The target is a BTB/POZ domain-containing protein from rosids.

Target sequence: MSWASQIVSKLEIMFEFVYSWVDSSDKILQVVEQACTAVEIIEIKLKVIEVAAKVLESKGYGTVILPTAKRHHMVKVWLPFVRVTKPFIDSVTTNYEDTGLKIDAEQWQSLESSFVSIVLALPSGDQAEILTEWLGNEHIRYPDFTEAFEVWCYRSKVAKRRLADIKGNHDMINTS

Starting minibinder sequence: PTLAELNRALMRARREARRRRAELHDAVDNATPGTRQELFRALMNFLHAASDFHDRSVEVMNAL

Co-folded model of the target and the binder:
């Protein structure tokens, strides 16, 4: 087998890893919500975040590995989970003795960057849905989609027009 | 370790991840109020297998 054929074969195996996670996501979250004691809930959530970050970190992950519909589904399924889980884990680590259950800042940043990349790889309309929901909910702090929102605005004539209209309205409101 | 050894470890991890995934799906499909611990165990087994499968995949890719 040629070197190029070996690379293609191994990329296909990596695609299997990613696809199996995506296709299992609903069942994973179903178990997380229903099967755990309080301690097991923390341990499971940490492990789910660890594996999810590994799924998202693949070099071929971005635009090449997943069809658009699967990427959109993955974001819709997992984004609510990380929004709730990050502050929950932060609260637990603040209020309890060292349990050895911890995710470092680098892992959170890597996962955050991966969500930004996935959202920016979606069709502009899907990006708009996710980003306007985030913008309208100021209490949502993770993932931080500020950069994604700015990139989205620069990439879309319709979004640029709508943003200019909104800014004009905001300026009128702010002068009151 | 050689590329051949890494490939064998990858294939073992792939088979294990497939097996644990099937067990997770079966556990969810057959879930009752009394099977909570079985669901937790099936999920953790799958998460560990998936993590190992990923790590072996990265090791092989780095060796190419």
């Amino acid at each position: 087998m040629s070197w190029a054929s070996q690379i293609v074969s191994k990329l296909e195996i990596m695609f299997e890893f990613v696809y199996s996670w995506v296709d299992s996501s609903d069942k994973i979250l179903q178990v997380v919500e229903q099967a755990c004691t309080a301690v097991e809930i923390i341990e499971i959530k940490l492990k789910v975040i660890e594996v999810a970050a590994k799924v998202l970190e693949s070099k071929g992950y971005g635009t090449v590995i997943l069809p658009t519909a699967k990427r959109h589904h993955m974001v819709k399924v997992w984004l609510p989970f990380v929004r709730v889980t990050k502050p929950f884990i932060d609260s637990v680590t603040t209020n309890y003795e060292d349990t050895g259950l911890k995710i470092d800042a680098e892992q959170w940043q890597s996962l955050e960057s991966s969500f930004v990349s996935i959202v920016l790889a979606l069709p502009s309309g899907d990006q708009a849905e996710i980003l306007t929901e985030w913008l309208g909910n100021e209490h949502i702090r993770y993932p931080d989609f500020t950069e994604a929102f700015e990139v989205w605005c620069y990439r879309s004539k319709v979004a640029k027009r709508r943003l200019a209209d909104i800014k004009g309205n905001h300026d009128m409101i702010n002068t009151s | 370790p050689t590329l051949a050894e890494l490939n064998r470890a990858l294939m073992r991890a792939r088979r294990e991840a497939r097996r644990r995934r099937a067990e997770l799906h079966d556990a969810v499909d057959n879930a009752t109020p009394g099977t909570r611990q079985e669901l937790f165990r099936a999920l953790m087994n799958f998460l560990h297998a998936a993590s190992d499968f990923h790590d072996r995949s990265v090791e092989v890719m780095n060796a190419l």

All structures and binding outcomes described here are computed, and none comes from an experiment.

For binding to the target, the first candidate, M11F with S51Q, is predicted to be inconsequential. Binder Phe11 rests on target Ile13 as methionine did. Gln51 keeps the serine's hydrogen bond to target Glu50 and exchanges one to Lys54 for one to Lys47. The starting design remains the baseline.

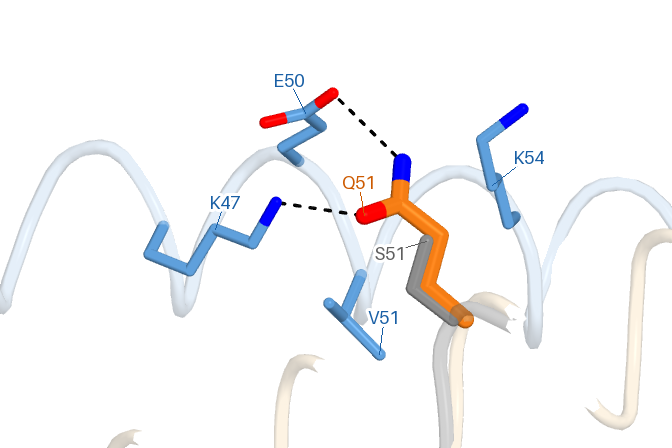
S51Q near target Lys47, Glu50 and Lys54, with the old side chain gray, the new one orange and target residues blue. The close-ups each come from a single predicted structure, whose polar contacts are dashed; the text counts only contacts that most of the models share.

Following R36K and F40Y, the modelled complex is about equally stable. Binder Lys36 preserves the arginine's charge and its contact with target Cys36. Tyr40 still meets target Glu40 and Ile44 but leaves Ala35. Neither substitution is retained.

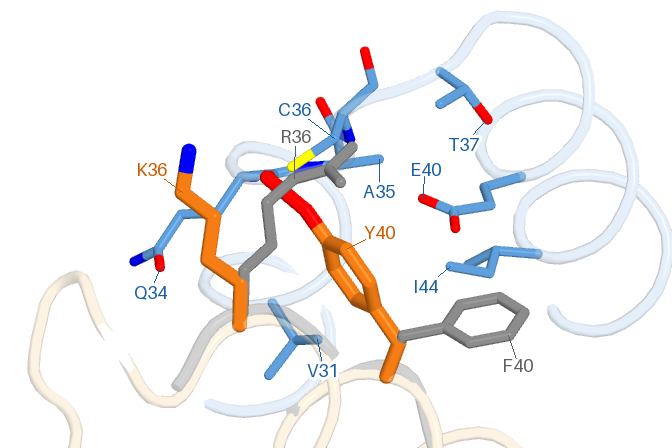
F40Y and R36K near target Ala35, Cys36, Glu40 and Ile44.

From what the model says, N7D with R36K likely enhances binding. In the binder's first helix, Asp7 turns a hydrogen bond to target Lys10 into a salt bridge, while Lys36 again touches target Cys36. The new charge pair is a plausible cause, although it is not tested alone. This candidate becomes the baseline.

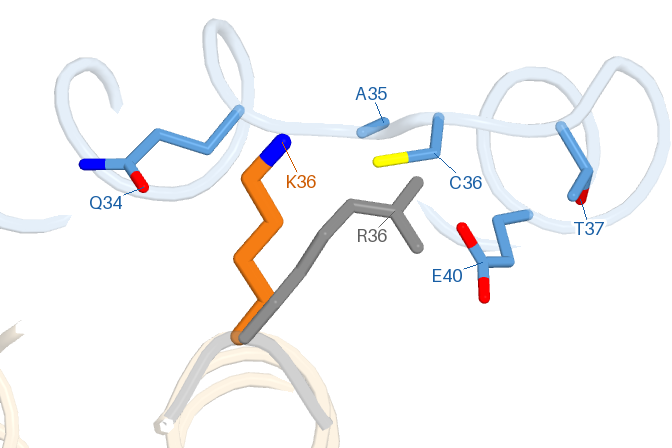
R36K beside target Ala35, Cys36 and Thr37.

In the F40I and S57F variant, predicted recognition of the target is better. In the binder's second helix, Ile40 keeps only target Ile44 from the phenylalanine's broader footprint. Where serine reached only target Met14, Phe57 also meets Lys10 and Tyr61. Burial of this ring may outweigh the contacts lost at position 40. Both substitutions join the baseline.

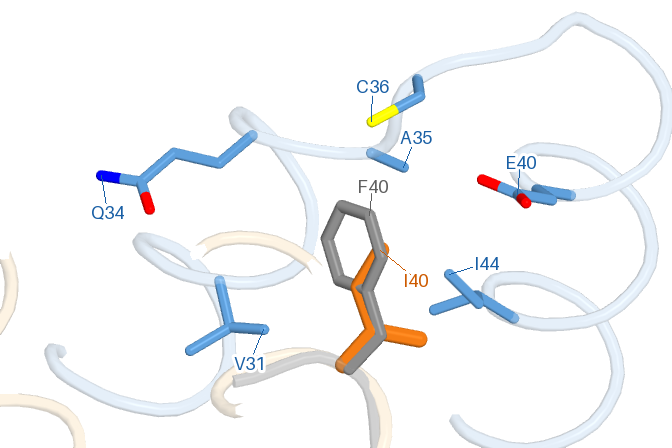
F40I near target Val31, Ala35, Glu40 and Ile44.

Applied to the baseline, M11E with D52L is computed to be binding-neutral. Binder Glu11 gives up the methionine's contact with target Ile13, suggesting that this contact is dispensable. Position 52 has no persistent partner as either aspartate or leucine. The baseline stands.

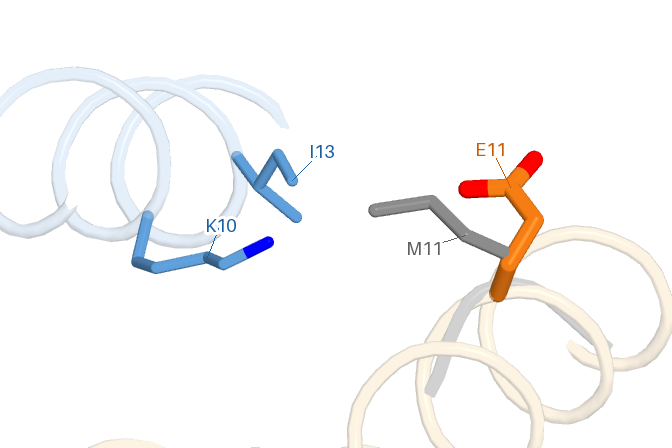
M11E near target Lys10 and Ile13.

For predicted binding, V28Y with M61W makes little difference. Binder Tyr28 stays against target Lys27 and adds a hydrogen bond to Gln30. Trp61 extends the methionine's contacts with target Lys10 and Tyr61 to Ile7 and Leu11. The loss of binder Asp29's salt bridge to target Lys27 may offset these gains, and the pair is dropped.

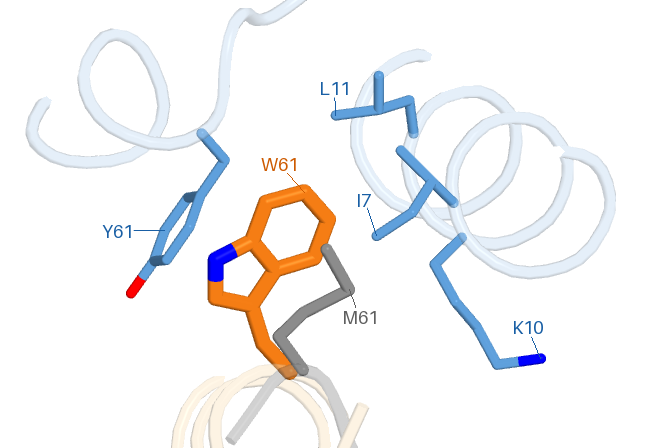
M61W among target Ile7, Lys10, Leu11 and Tyr61.

Following H25L and L39F, the modelled complex is much less stable. Binder Leu25 still touches target Lys27 but cannot form the histidine's hydrogen bond to Ser24. Phe39 keeps the leucine's contact with target Val31 and adds Gln34. Either the missing bond or a poorly fitting ring could be responsible, and both substitutions are discarded.

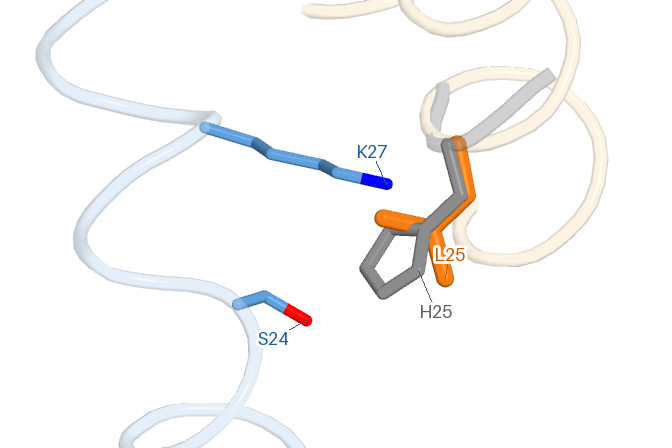
H25L beside target Ser24 and Lys27.

According to the model, D7N with F57G likely diminishes binding. Binder Asn7 reduces the salt bridge with target Lys10 to a hydrogen bond. Gly57 loses target Lys10 and Tyr61 and only grazes Met14, and glycine also tends to destabilize helices. The result supports the value of Asp7, Phe57 or both, and the baseline keeps them.

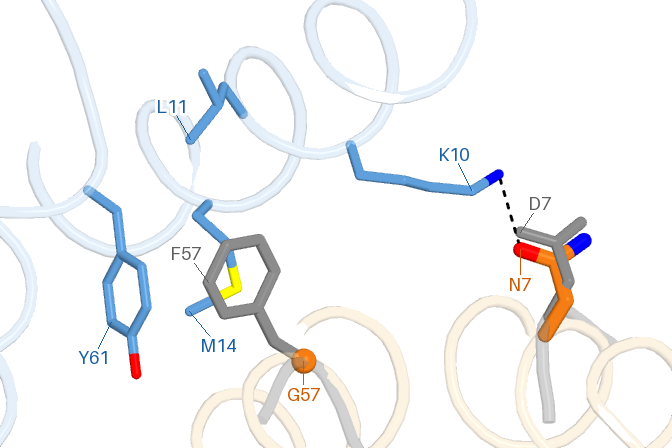
F57G and D7N near target Lys10, Met14 and Tyr61.

In the L43A and F46I variant, predicted recognition is far poorer. Binder Ala43 keeps target Val31 but no longer reaches Ile28. Ile46 keeps target Ile28 but loses the phenylalanine's contacts with Phe17 and Trp21. Shrinking two neighboring side chains probably underfills the hydrophobic center of the interface. The candidate is rejected.

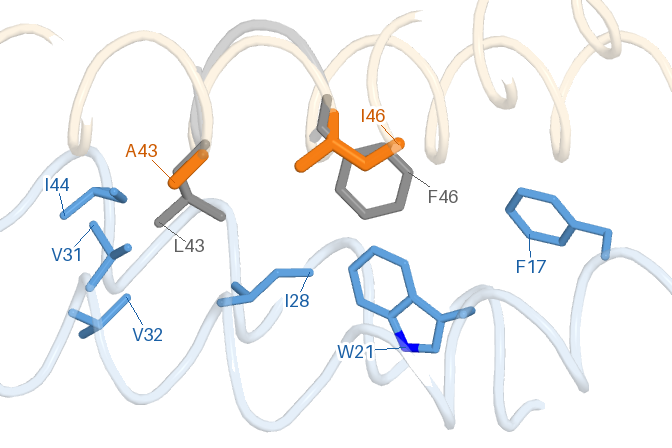
L43A and F46I facing target Phe17, Trp21, Ile28 and Val31.

Introduced into the baseline, F53L with L64I is predicted to be binding-neutral. Binder Leu53 holds target Phe17 but releases Ile13 and Met14. At the binder's C terminus, Ile64 adds target Trp3 to Gln6 and Ile7. Small gains nearby may compensate for the missing ring, and the baseline is unchanged.

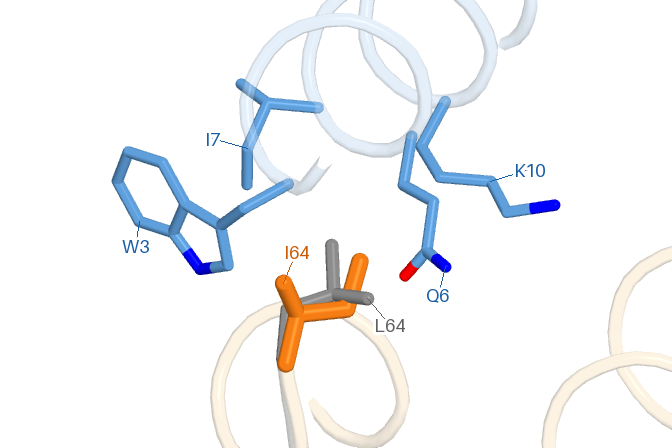
L64I near target Trp3, Gln6 and Ile7.

For binding to the target, R18Y with H54R is computed to be inconsequential. Binder Tyr18 trades a salt bridge with target Glu16 for hydrogen bonds and packing around Glu16, Phe17 and Ser20. Arg54 preserves the histidine's hold on target Lys54, touches Met14 and pairs with Glu57. One salt bridge thus replaces another, and neither substitution is kept.

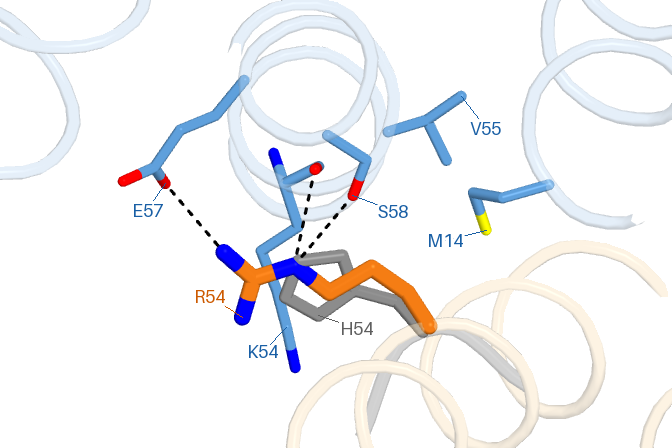
H54R near target Met14, Lys54 and Glu57.

Following L10F and L24W, the predicted complex is about as stable as before. Both binder leucines lay at the margin of contact, whereas Phe10 meets target Lys10 and Ile13, and Trp24 meets target Ser24, Lys27 and Ile28. Binder Arg14 and Arg21 lose their bonds to target Glu16 and Ser24, respectively, perhaps cancelling the added packing. The pair is set aside.

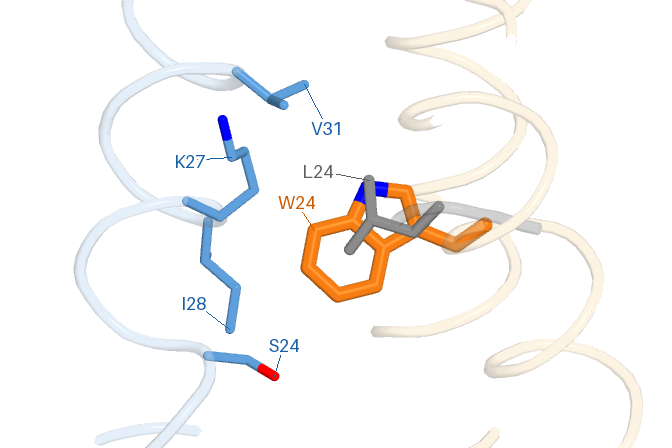
L24W against target Ser24, Lys27 and Ile28.

From what the model says, L47I with F53Y likely diminishes binding sharply. Binder Ile47 keeps target Lys47 and Val48 but loses Trp21 and Val51, suggesting that its branching fits less well than leucine's. Tyr53 gains a hydrogen bond to the backbone of target Ile13 but loses Met14. The two effects are not separated, and neither substitution is carried forward.

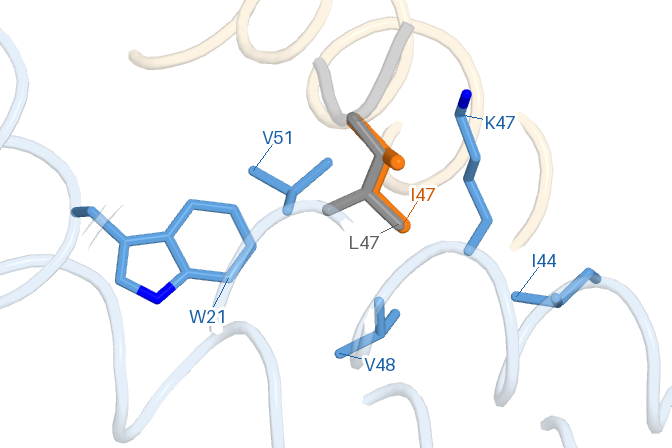
L47I near target Trp21, Lys47, Val48 and Val51.

In the D29S and L39F variant, modelled recognition is far poorer. Binder Ser29 forfeits the salt bridge to target Lys27, while Phe39 still contacts target Val31. This second large decline with Phe39 casts suspicion on the ring, although the contacts reveal no fault in it. The baseline is retained.

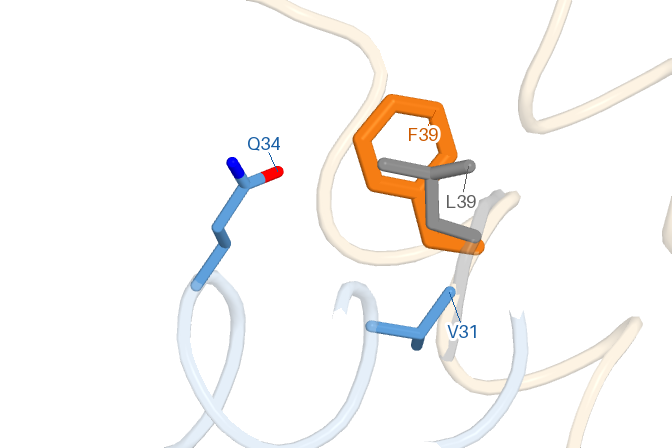
L39F beside target Val31 and Gln34.

Applied to the baseline, R18W with L24F is expected to be binding-neutral. Binder Trp18 replaces the salt bridge to target Glu16 with packing across Glu16, Phe17 and Ser20. Phe24 sits more fully against target Ile28 and Val31 and reaches Lys27. The added aromatic surface brings no net gain and is not adopted.

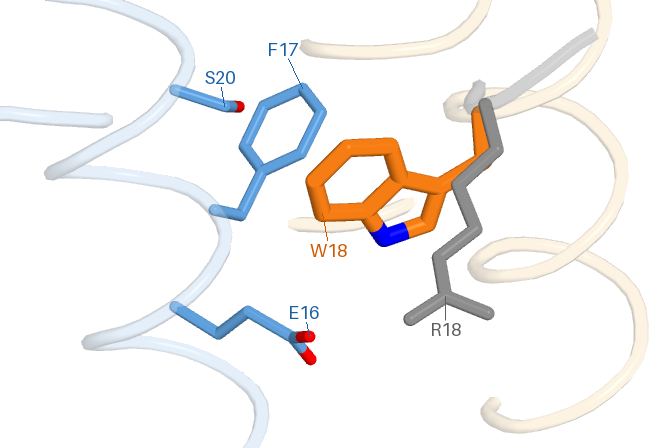
R18W against target Glu16, Phe17 and Ser20.

For predicted binding, L3I with H48N is inconsequential. Binder Ile3, like the leucine, only skims target Gln6. Asn48 forms a hydrogen bond with target Lys47, which the histidine simply leaned against. These modest changes leave the baseline in place.

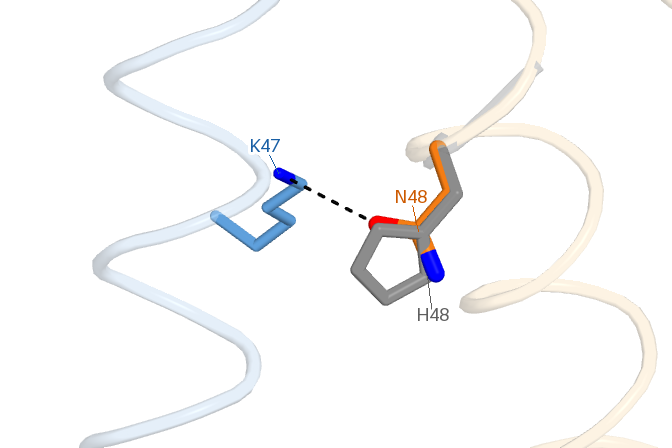
H48N beside target Lys47.

Following D29K and Q37L, the computed complex is about equally stable. Binder Lys29 abolishes the salt bridge to target Lys27, and Leu37 loses the glutamine's faint contact with target Glu40. The bridge therefore seems dispensable, which points further toward Phe39 as the problem in the D29S candidate. Neither substitution is kept.

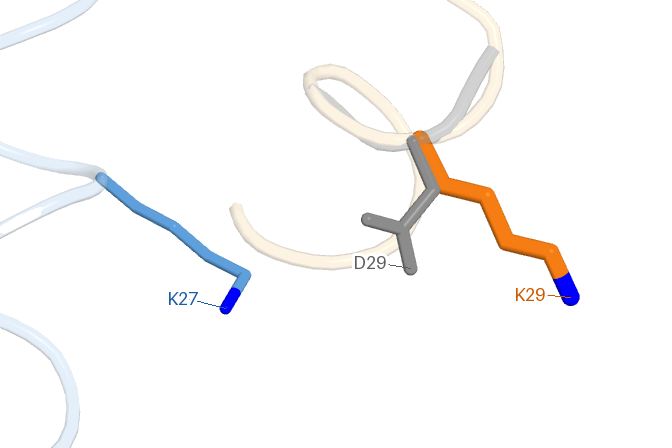
D29K near target Lys27.

According to the model, L39M with H54F likely has little effect on binding. Binder Met39 touches target Val31 and Gln34, perhaps adapting where a rigid ring cannot. Phe54 loses the histidine's hydrogen bond to the backbone of target Lys54 but spreads over Met14, Phe17, Lys54, Val55 and Ser58. The baseline again stands.

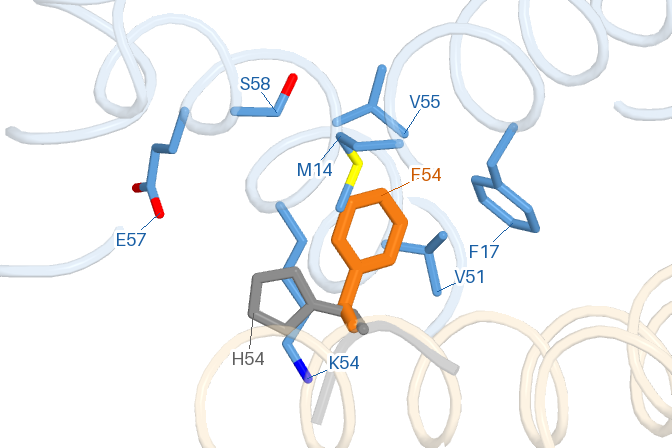
H54F among target Met14, Phe17, Lys54, Val55 and Ser58.

The best design carries N7D, R36K, F40I and S57F. It is predicted to bind far better than the starting design, with a confidently modelled interface.

Final minibinder sequence: PTLAELDRALMRARREARRRRAELHDAVDNATPGTKQELIRALMNFLHAASDFHDRFVEVMNAL

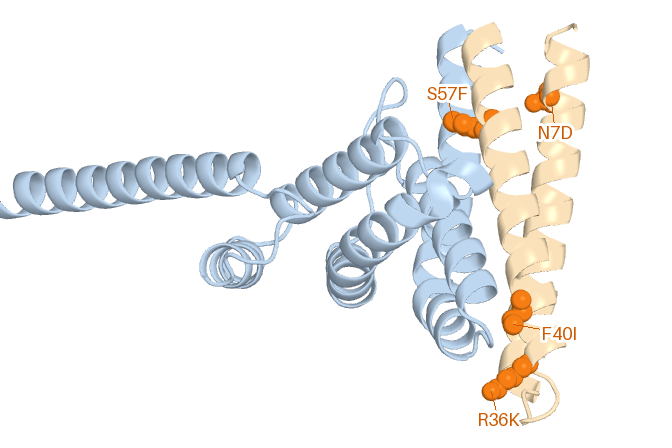
The final complex, with the target pale blue, the binder pale orange and side chains that differ from the start as orange spheres.

The predictions favor a binder whose second helix covers the target's hydrophobic surface at Phe17, Trp21, Ile28, Val31, Val48 and Val51, using leucines at binder positions 43 and 47 and phenylalanine at 46. They also favor an aromatic side chain at binder position 57 against target Met14 and Tyr61, an acid at 7 opposite target Lys10, and a flexible nonpolar residue at 39. Binder His25, bonded to target Ser24, is prudent to keep, and phenylalanine or leucine serves at 53. Because substitutions come in pairs, these individual assignments remain inferences.

The predictions disfavor shrinking binder positions 43 and 46 together, combining Ile47 with Tyr53, and pairing Gly57 with loss of Asp7, and both candidates with Phe39 fare much worse. Binder positions 11, 18, 29, 48 and 54 tolerate varied chemistry, while extra aromatic bulk at 10, 24, 28 or 61 offers no predicted advantage.